Side-chain substitutions in a minibinder against an esterase

The target is an esterase from Candidatus Peregrinibacteria, possibly one domain of a larger protein. The site is mostly loops, with a short helical stretch, and mixes polar groups with aromatic rings.

Target sequence: MPTVFVFHGVGGHSKENWFPWLKDALGQEGYDVVVPDFPNPNHPVLSEWSDCFRQYDTLIDEHTVFVGHSLGGAFALRLLERMPRPIHACFLVASVCGVMGNQFDPEMKTFTEHPFDWETIRKKVKHISVVHSDNDPYIKLSQAEALAKNLGTTVTLVRGGGHLSASAGYTEFPLLLEQITATA

Starting binder, 92 residues: VSKDNPYYRKAEFLIYRERFGLIVSEALVTGITKPPLEEMIRAAGEMEKLFAEYKKLGDDEDELNRYVIAIEKALDQFMVAYNEAEEQAAAE

The two are predicted to dock like this:
Amino acid sequence: MPTVFVFHGVGGHSKENWFPWLKDALGQEGYDVVVPDFPNPNHPVLSEWSDCFRQYDTLIDEHTVFVGHSLGGAFALRLLERMPRPIHACFLVASVCGVMGNQFDPEMKTFTEHPFDWETIRKKVKHISVVHSDNDPYIKLSQAEALAKNLGTTVTLVRGGGHLSASAGYTEFPLLLEQITATA
Amino acid sequence: VSKDNPYYRKAEFLIYRERFGLIVSEALVTGITKPPLEEMIRAAGEMEKLFAEYKKLGDDEDELNRYVIAIEKALDQFMVAYNEAEEQAAAE
């Protein structure tokens, strides 16, 4: 049974946005879905999130899928850097991938303070997708385009999607569900 | 509302007041035009109003979540205006 991990962003939790909807929808498709509640989400620290994630080590294999939203995308990338073997897929949704240039950068520091090892990341995942809107108020489309280029893919563009969060109307996300199941 | 409640923690993150004060002050120093600044001030005010109401709520998670979504929507609108102001300053 393939396991899908969904990673929330800064200040987030497992019940926000489209995460419960995706868990239910993928569950009906035969996936085992885990949405961790990471520690200290208002002041996130990469090492603390990494330590928390170790409890799932025995669930990770070549069928594993990562889905990261916002800072959760940066976390997914940091996990991929350290994977001993490739996982099946990673979906980076409105993902943090570096310094954004705004007042929220301090909360992202431990996740973004070192360059990402794109070559290693590309080797650690069979399918990778970058999903981003043209009007994300926090993360410019140009940053998502650079992320996709570094990963050898293109951006799946969502017009008018904002941060792809509940505040932009995303309590369900059928496009993402279809992308995940299409990689099966 | 308990500080361990994930909806409370999210609202607290969204409304961190020092963050807003610094953003508005920076906008004034950079010569941001009146319409983007007005929207930034309006959105920040809406967030403060919603959070004041939020603190008076009980433990109904559906109601708490509705307020968190509204607070985050106001923050999104603030950031849209902030980005517009930055673009205008860069074009001058």

Every complex here is a model, and every outcome a prediction drawn from such models rather than a measurement. Residues written like F104 belong to the target, while binder residues go by position. The binder meets the site with helix 1 and helix 3. Each variant is built on and compared with the incumbent, the best design so far, initially the starting binder.

The first variant has R to F at position 19, I to T at 23, I to Y at 69 and D to N at 76. The arginine lies against Q103 and F104 and pairs with E107, the isoleucines graze Q103 and rest on A166 respectively, and the aspartate hydrogen-bonds to Y138 and S167. Computed binding goes down sharply. No reliable pose emerges, so blaming the two lost charges is only a guess.

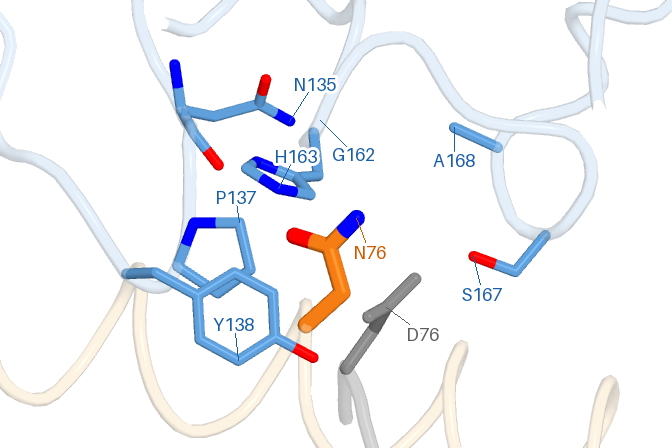
D to N at binder position 76, old side chain gray and new orange, with target residues including Y138 and S167 in blue. Throughout, dashed lines are the polar contacts of just the one model drawn; a bond that most other predictions lack is treated as absent in the text.

Next come F to S at position 13 and I to Y at 23. The phenylalanine sits among V10, G11, N42, F104 and E107, whereas the isoleucine only brushes Q103. This is a much poorer predicted binder. Neither new residue holds a contact, and the pose shifts, taking positions 6 and 7 off H13. Serine is probably too small to fill the ring's space.

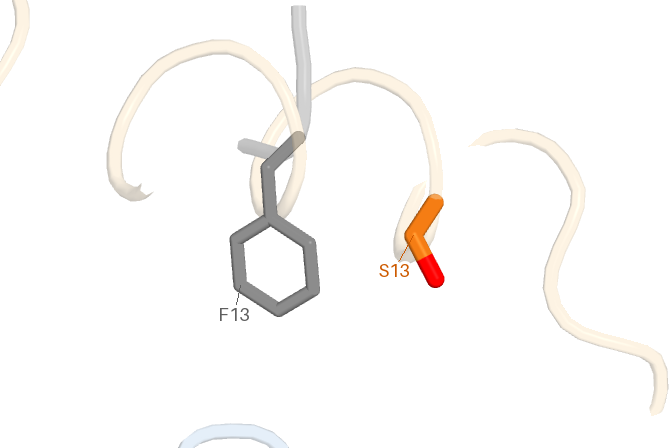
F to S at position 13, with the old binder overlaid on the new pose and no target residue near enough to draw.

The third variant combines R to M at position 9, R to Y at 19, L to Y at 75 and D to E at 76. Position 9 bonds to N42 through its main chain, 19 pairs with E107, 75 leans on F104 and Y138, and 76 bonds to Y138 and S167. Computed binding falls steeply. Positions 9 and 75 keep their partners, but tyrosine 19 leaves the target, and glutamate 76 trades the Y138 bond for one to S165. Either loss may matter, although arginine 17 picks up E107.

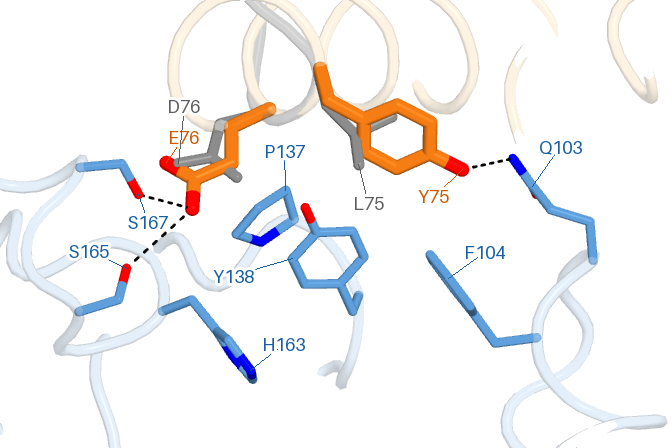
L to Y at position 75 and D to E at 76, near F104, Y138, S165 and S167.

Another variant pairs L to F at position 75, the leucine against F104 and Y138, with D to E at 76, the aspartate bonded to Y138 and S167. The result is a poorer predicted binder. Phenylalanine keeps both aromatic neighbors, while glutamate again exchanges Y138 for S165 as a bonding partner. Its extra methylene may misplace the carboxylate, though the larger ring could also contribute.

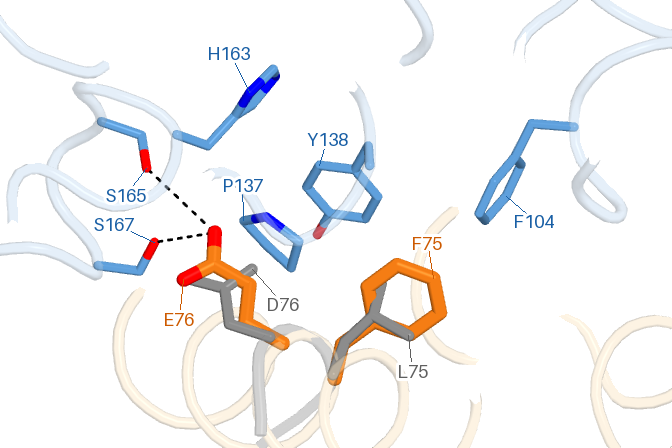
L to F at position 75 and D to E at 76, beside F104, P137, Y138 and S167.

The fifth variant takes R to Y at position 19, I to T at 69, E to M at 72 and N to L at 83. The originals respectively pair with E107, touch A166, touch S167 and hydrogen-bond to the P137 backbone. Computed binding drops a long way. Tyrosine retains only Q103, and the other three scarcely reach the target. Leucine cannot replace asparagine's side-chain bond, one of several plausible costs.

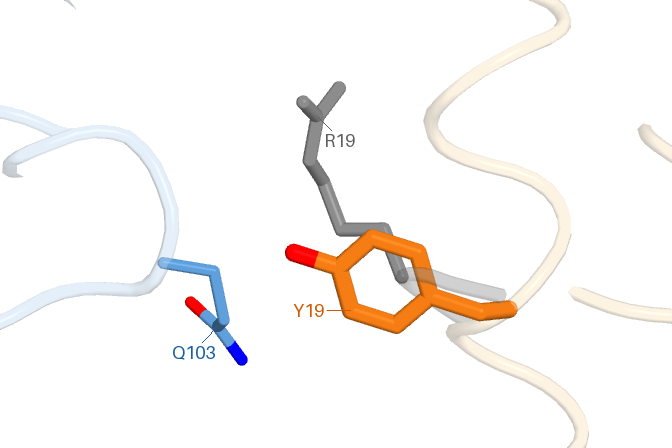
R to Y at position 19 near Q103, with the old binder overlaid on the new pose.

F to R at position 13 and N to R at 83 replace the ring between V10 and F104 and the amide bonded to P137. The variant is a far poorer predicted binder. Arginine 13 gains a salt bridge to E107 but loses G11 and F104. Arginine 83 bonds to the Y138 backbone yet sits close to the positive K140. Lost packing and charge repulsion likely outweigh the new bonds.

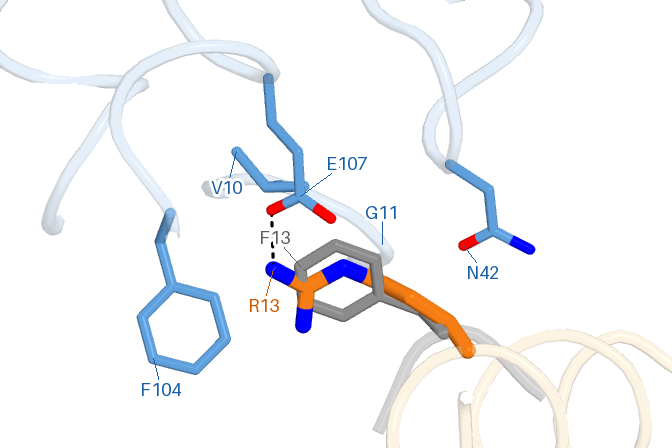
F to R at position 13, among V10, G11, N42, F104 and E107.

The seventh variant has E to I at position 12, R to K at 19, E to I at 26 and E to Q at 72. Position 12 grazes N42, 19 touches Q103, F104 and E107, 26 has no stable contact, and 72 rests on S167. Computed binding goes down. Both isoleucines stay clear of the target, and glutamine adds a hydrogen bond to Y138. Lysine keeps only Q103, suggesting that charge alone does not reproduce arginine's reach.

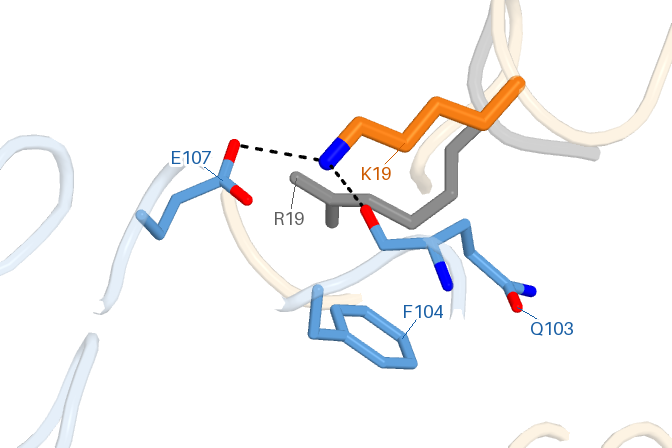
R to K at position 19, with Q103, F104 and E107.

L to A at position 75 and N to E at 83 alter the leucine against F104 and Y138 and the asparagine bonded to P137. A much poorer predicted binder results, with no trustworthy pose. Alanine may leave a gap beside the rings, and glutamate cannot donate a hydrogen bond to a backbone carbonyl.

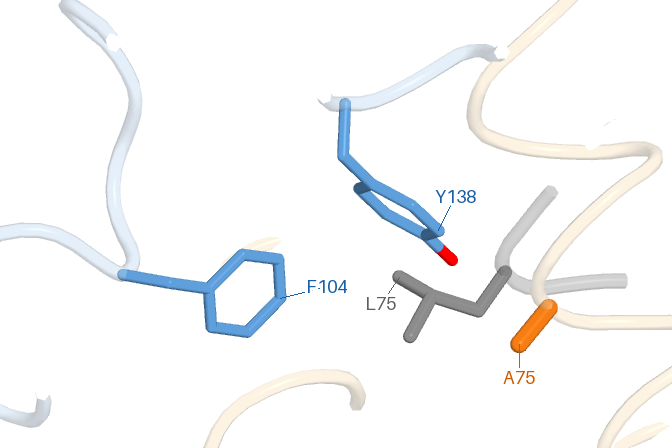
L to A at position 75, beside F104 and Y138.

The ninth variant makes K to L at position 10 and E to D at 72. The lysine bonds to the V10 backbone, touches G11 and pairs with E16, while the glutamate lies on S167. Computed binding goes down heavily. Leucine finds no lasting partner, aspartate barely reaches, and the binder shifts, losing contacts with V10, H13 and N42. The lysine's amino group probably helps hold helix 1 in place.

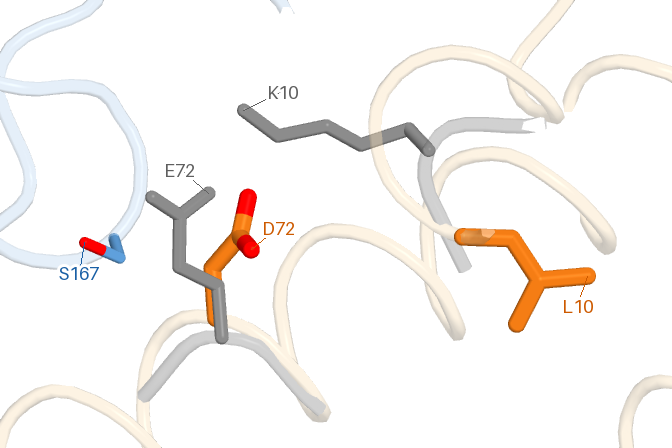
K to L at position 10 and E to D at 72, with S167 drawn and the old binder overlaid on the new pose.

Then come R to L at position 9, whose main chain bonds to N42, and R to M at 17, which has no steady partner in the incumbent. This is a far poorer predicted binder, without a dependable pose. The contacts do not explain it, since a main-chain bond need not require arginine.

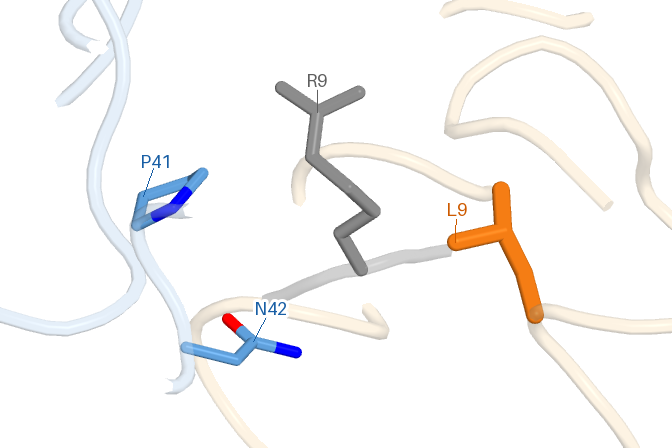
R to L at position 9 near P41 and N42, with the variant overlaid on the earlier pose.

The eleventh variant has Y to R at position 16, I to A at 23, I to G at 32 in helix 2, and Y to F at 82. Of the originals, only isoleucine 23 even brushes the target, at Q103. Computed binding goes up, and the new incumbent carries all four substitutions forward. None makes a steady contact here, though methionine 79 gains Q103. The effect may be indirect, through how the helices settle, and no single substitution can be credited.

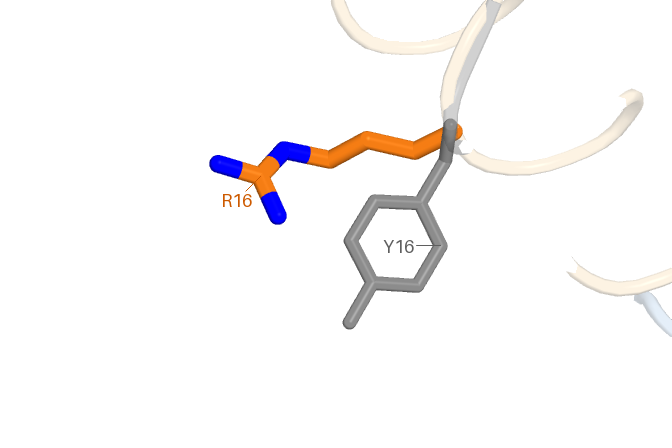
Y to R at position 16, with no target residue near enough to draw.

Next are F to Y at position 20, D to A at 76, F to A at 78 and M to Q at 79. In this incumbent, 20 rests on Q103, 78 grazes it, 76 bonds to Y138 and S167, and 79 lies across N102, Q103, P137 and Y138. Computed binding falls sharply. Tyrosine keeps Q103 and glutamine bonds to it, but alanine 78 loses touch, alanine 76 makes no hydrogen bonds, and leucine 75 slips off Y138. Losing the aspartate's network is a likely cause.

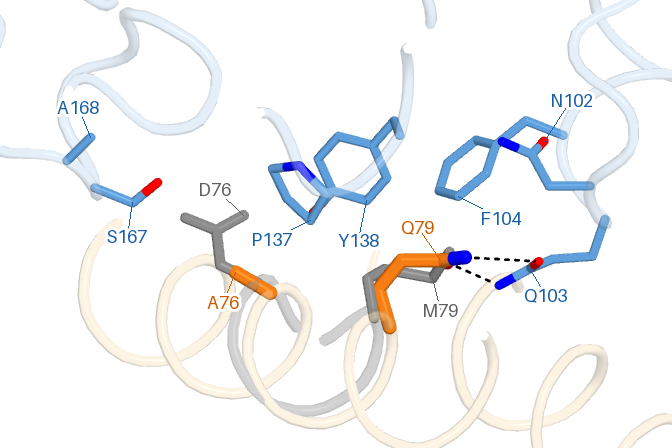
D to A at position 76 and M to Q at 79, near N102, Q103, P137, Y138 and S167.

The thirteenth variant joins R to M at position 17 with F to K at 20. The arginine now touches F104, pairs with E107 and bonds to Q103 through its main chain, while the phenylalanine rests on Q103. This is a better predicted binder and becomes the incumbent, keeping both substitutions. Methionine preserves the main-chain bond and packs against Q103 and F104, lysine takes over the E107 salt bridge, and arginine 16 bonds to the N42 backbone. Dividing packing and charge between two residues may suit this patch. Methionine 17 also appeared in the tenth variant, so its value may depend on the accompanying substitutions.

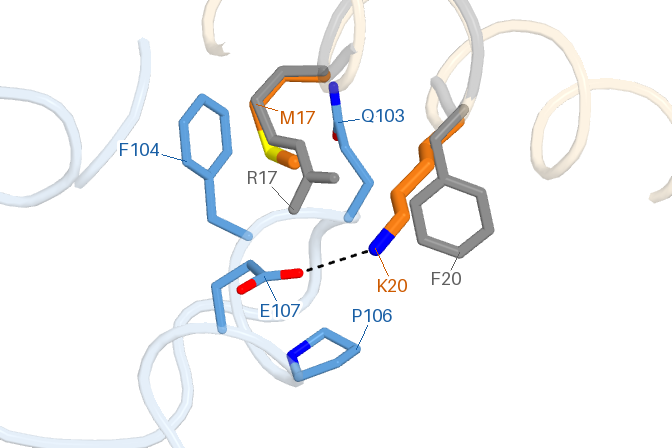
R to M at position 17 and F to K at 20, with Q103, F104 and E107.

Another variant has F to Y at position 13, G to P at 21, M to F at 79 and F to M at 82. Position 13 sits among V10, G11, N42 and F104, 21 grazes Q103, 79 spans N102, Q103, P137 and Y138, and 82 now touches N102. Computed binding goes down by a wide margin. Both new rings keep their neighbors and proline meets Q103, but position 82 loses N102 and methionine 17 loses Q103. These modest changes hardly explain the drop, though proline may distort helix 1.

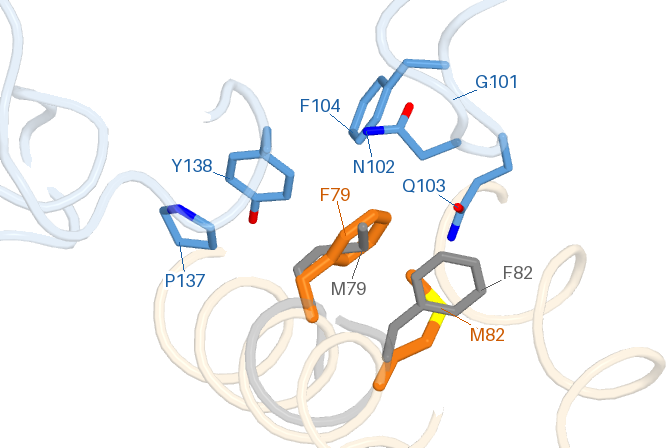
M to F at position 79 and F to M at 82, near N102, Q103, F104, P137 and Y138.

V to E at position 24 and F to Y at 82 change a valine with no stable contact and the ring on N102. Computed binding is essentially unchanged, and the incumbent stays. Tyrosine keeps N102 and glutamate reaches Q103, but lysine 20 loses its E107 salt bridge, so gain and loss may cancel.

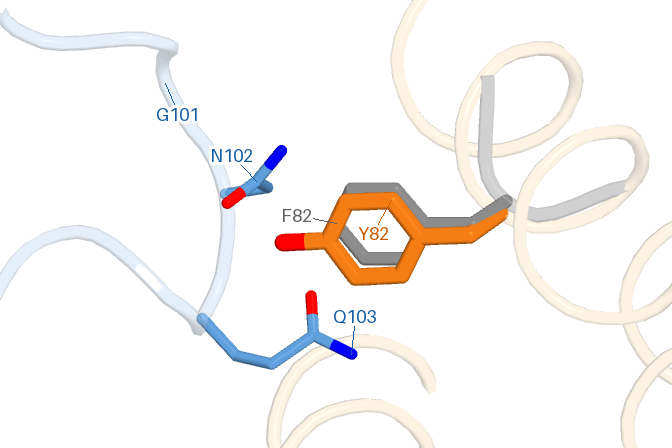
F to Y at position 82, beside G101, N102 and Q103.

The best design is the thirteenth variant, a better predicted binder than the start, with a confidently modeled interface. It carries arginine 16, methionine 17, lysine 20, alanine 23, glycine 32 and phenylalanine 82.

Final sequence: VSKDNPYYRKAEFLIRMERKGLAVSEALVTGGTKPPLEEMIRAAGEMEKLFAEYKKLGDDEDELNRYVIAIEKALDQFMVAFNEAEEQAAAE

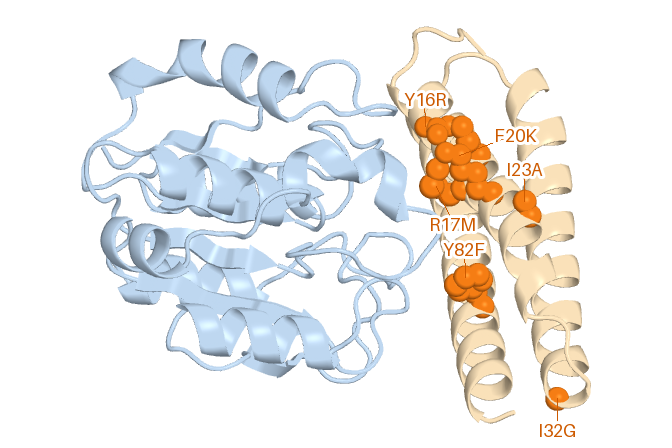
The final complex, target pale blue and binder pale orange, with side chains that differ from the start as orange spheres.

On helix 1, the predictions favor phenylalanine at 13 between V10 and F104, lysine at 10 facing E16, and methionine at 17 against Q103 and F104. They also favor positive charge near E107, supplied by arginine 19 at the start and by arginine 16 and lysine 20 in the final model. On helix 3, they favor leucine at 75 and methionine at 79 around Y138, aspartate at 76 bonding to Y138 and S167, an aromatic ring at 82 on N102, and asparagine at 83 bonding to the P137 backbone. They argue against small or charged residues at 13, replacing arginine 19 or aspartate 76, positive charge beside K140, and proline at 21. Because the substitutions come in groups, each preference remains an inference.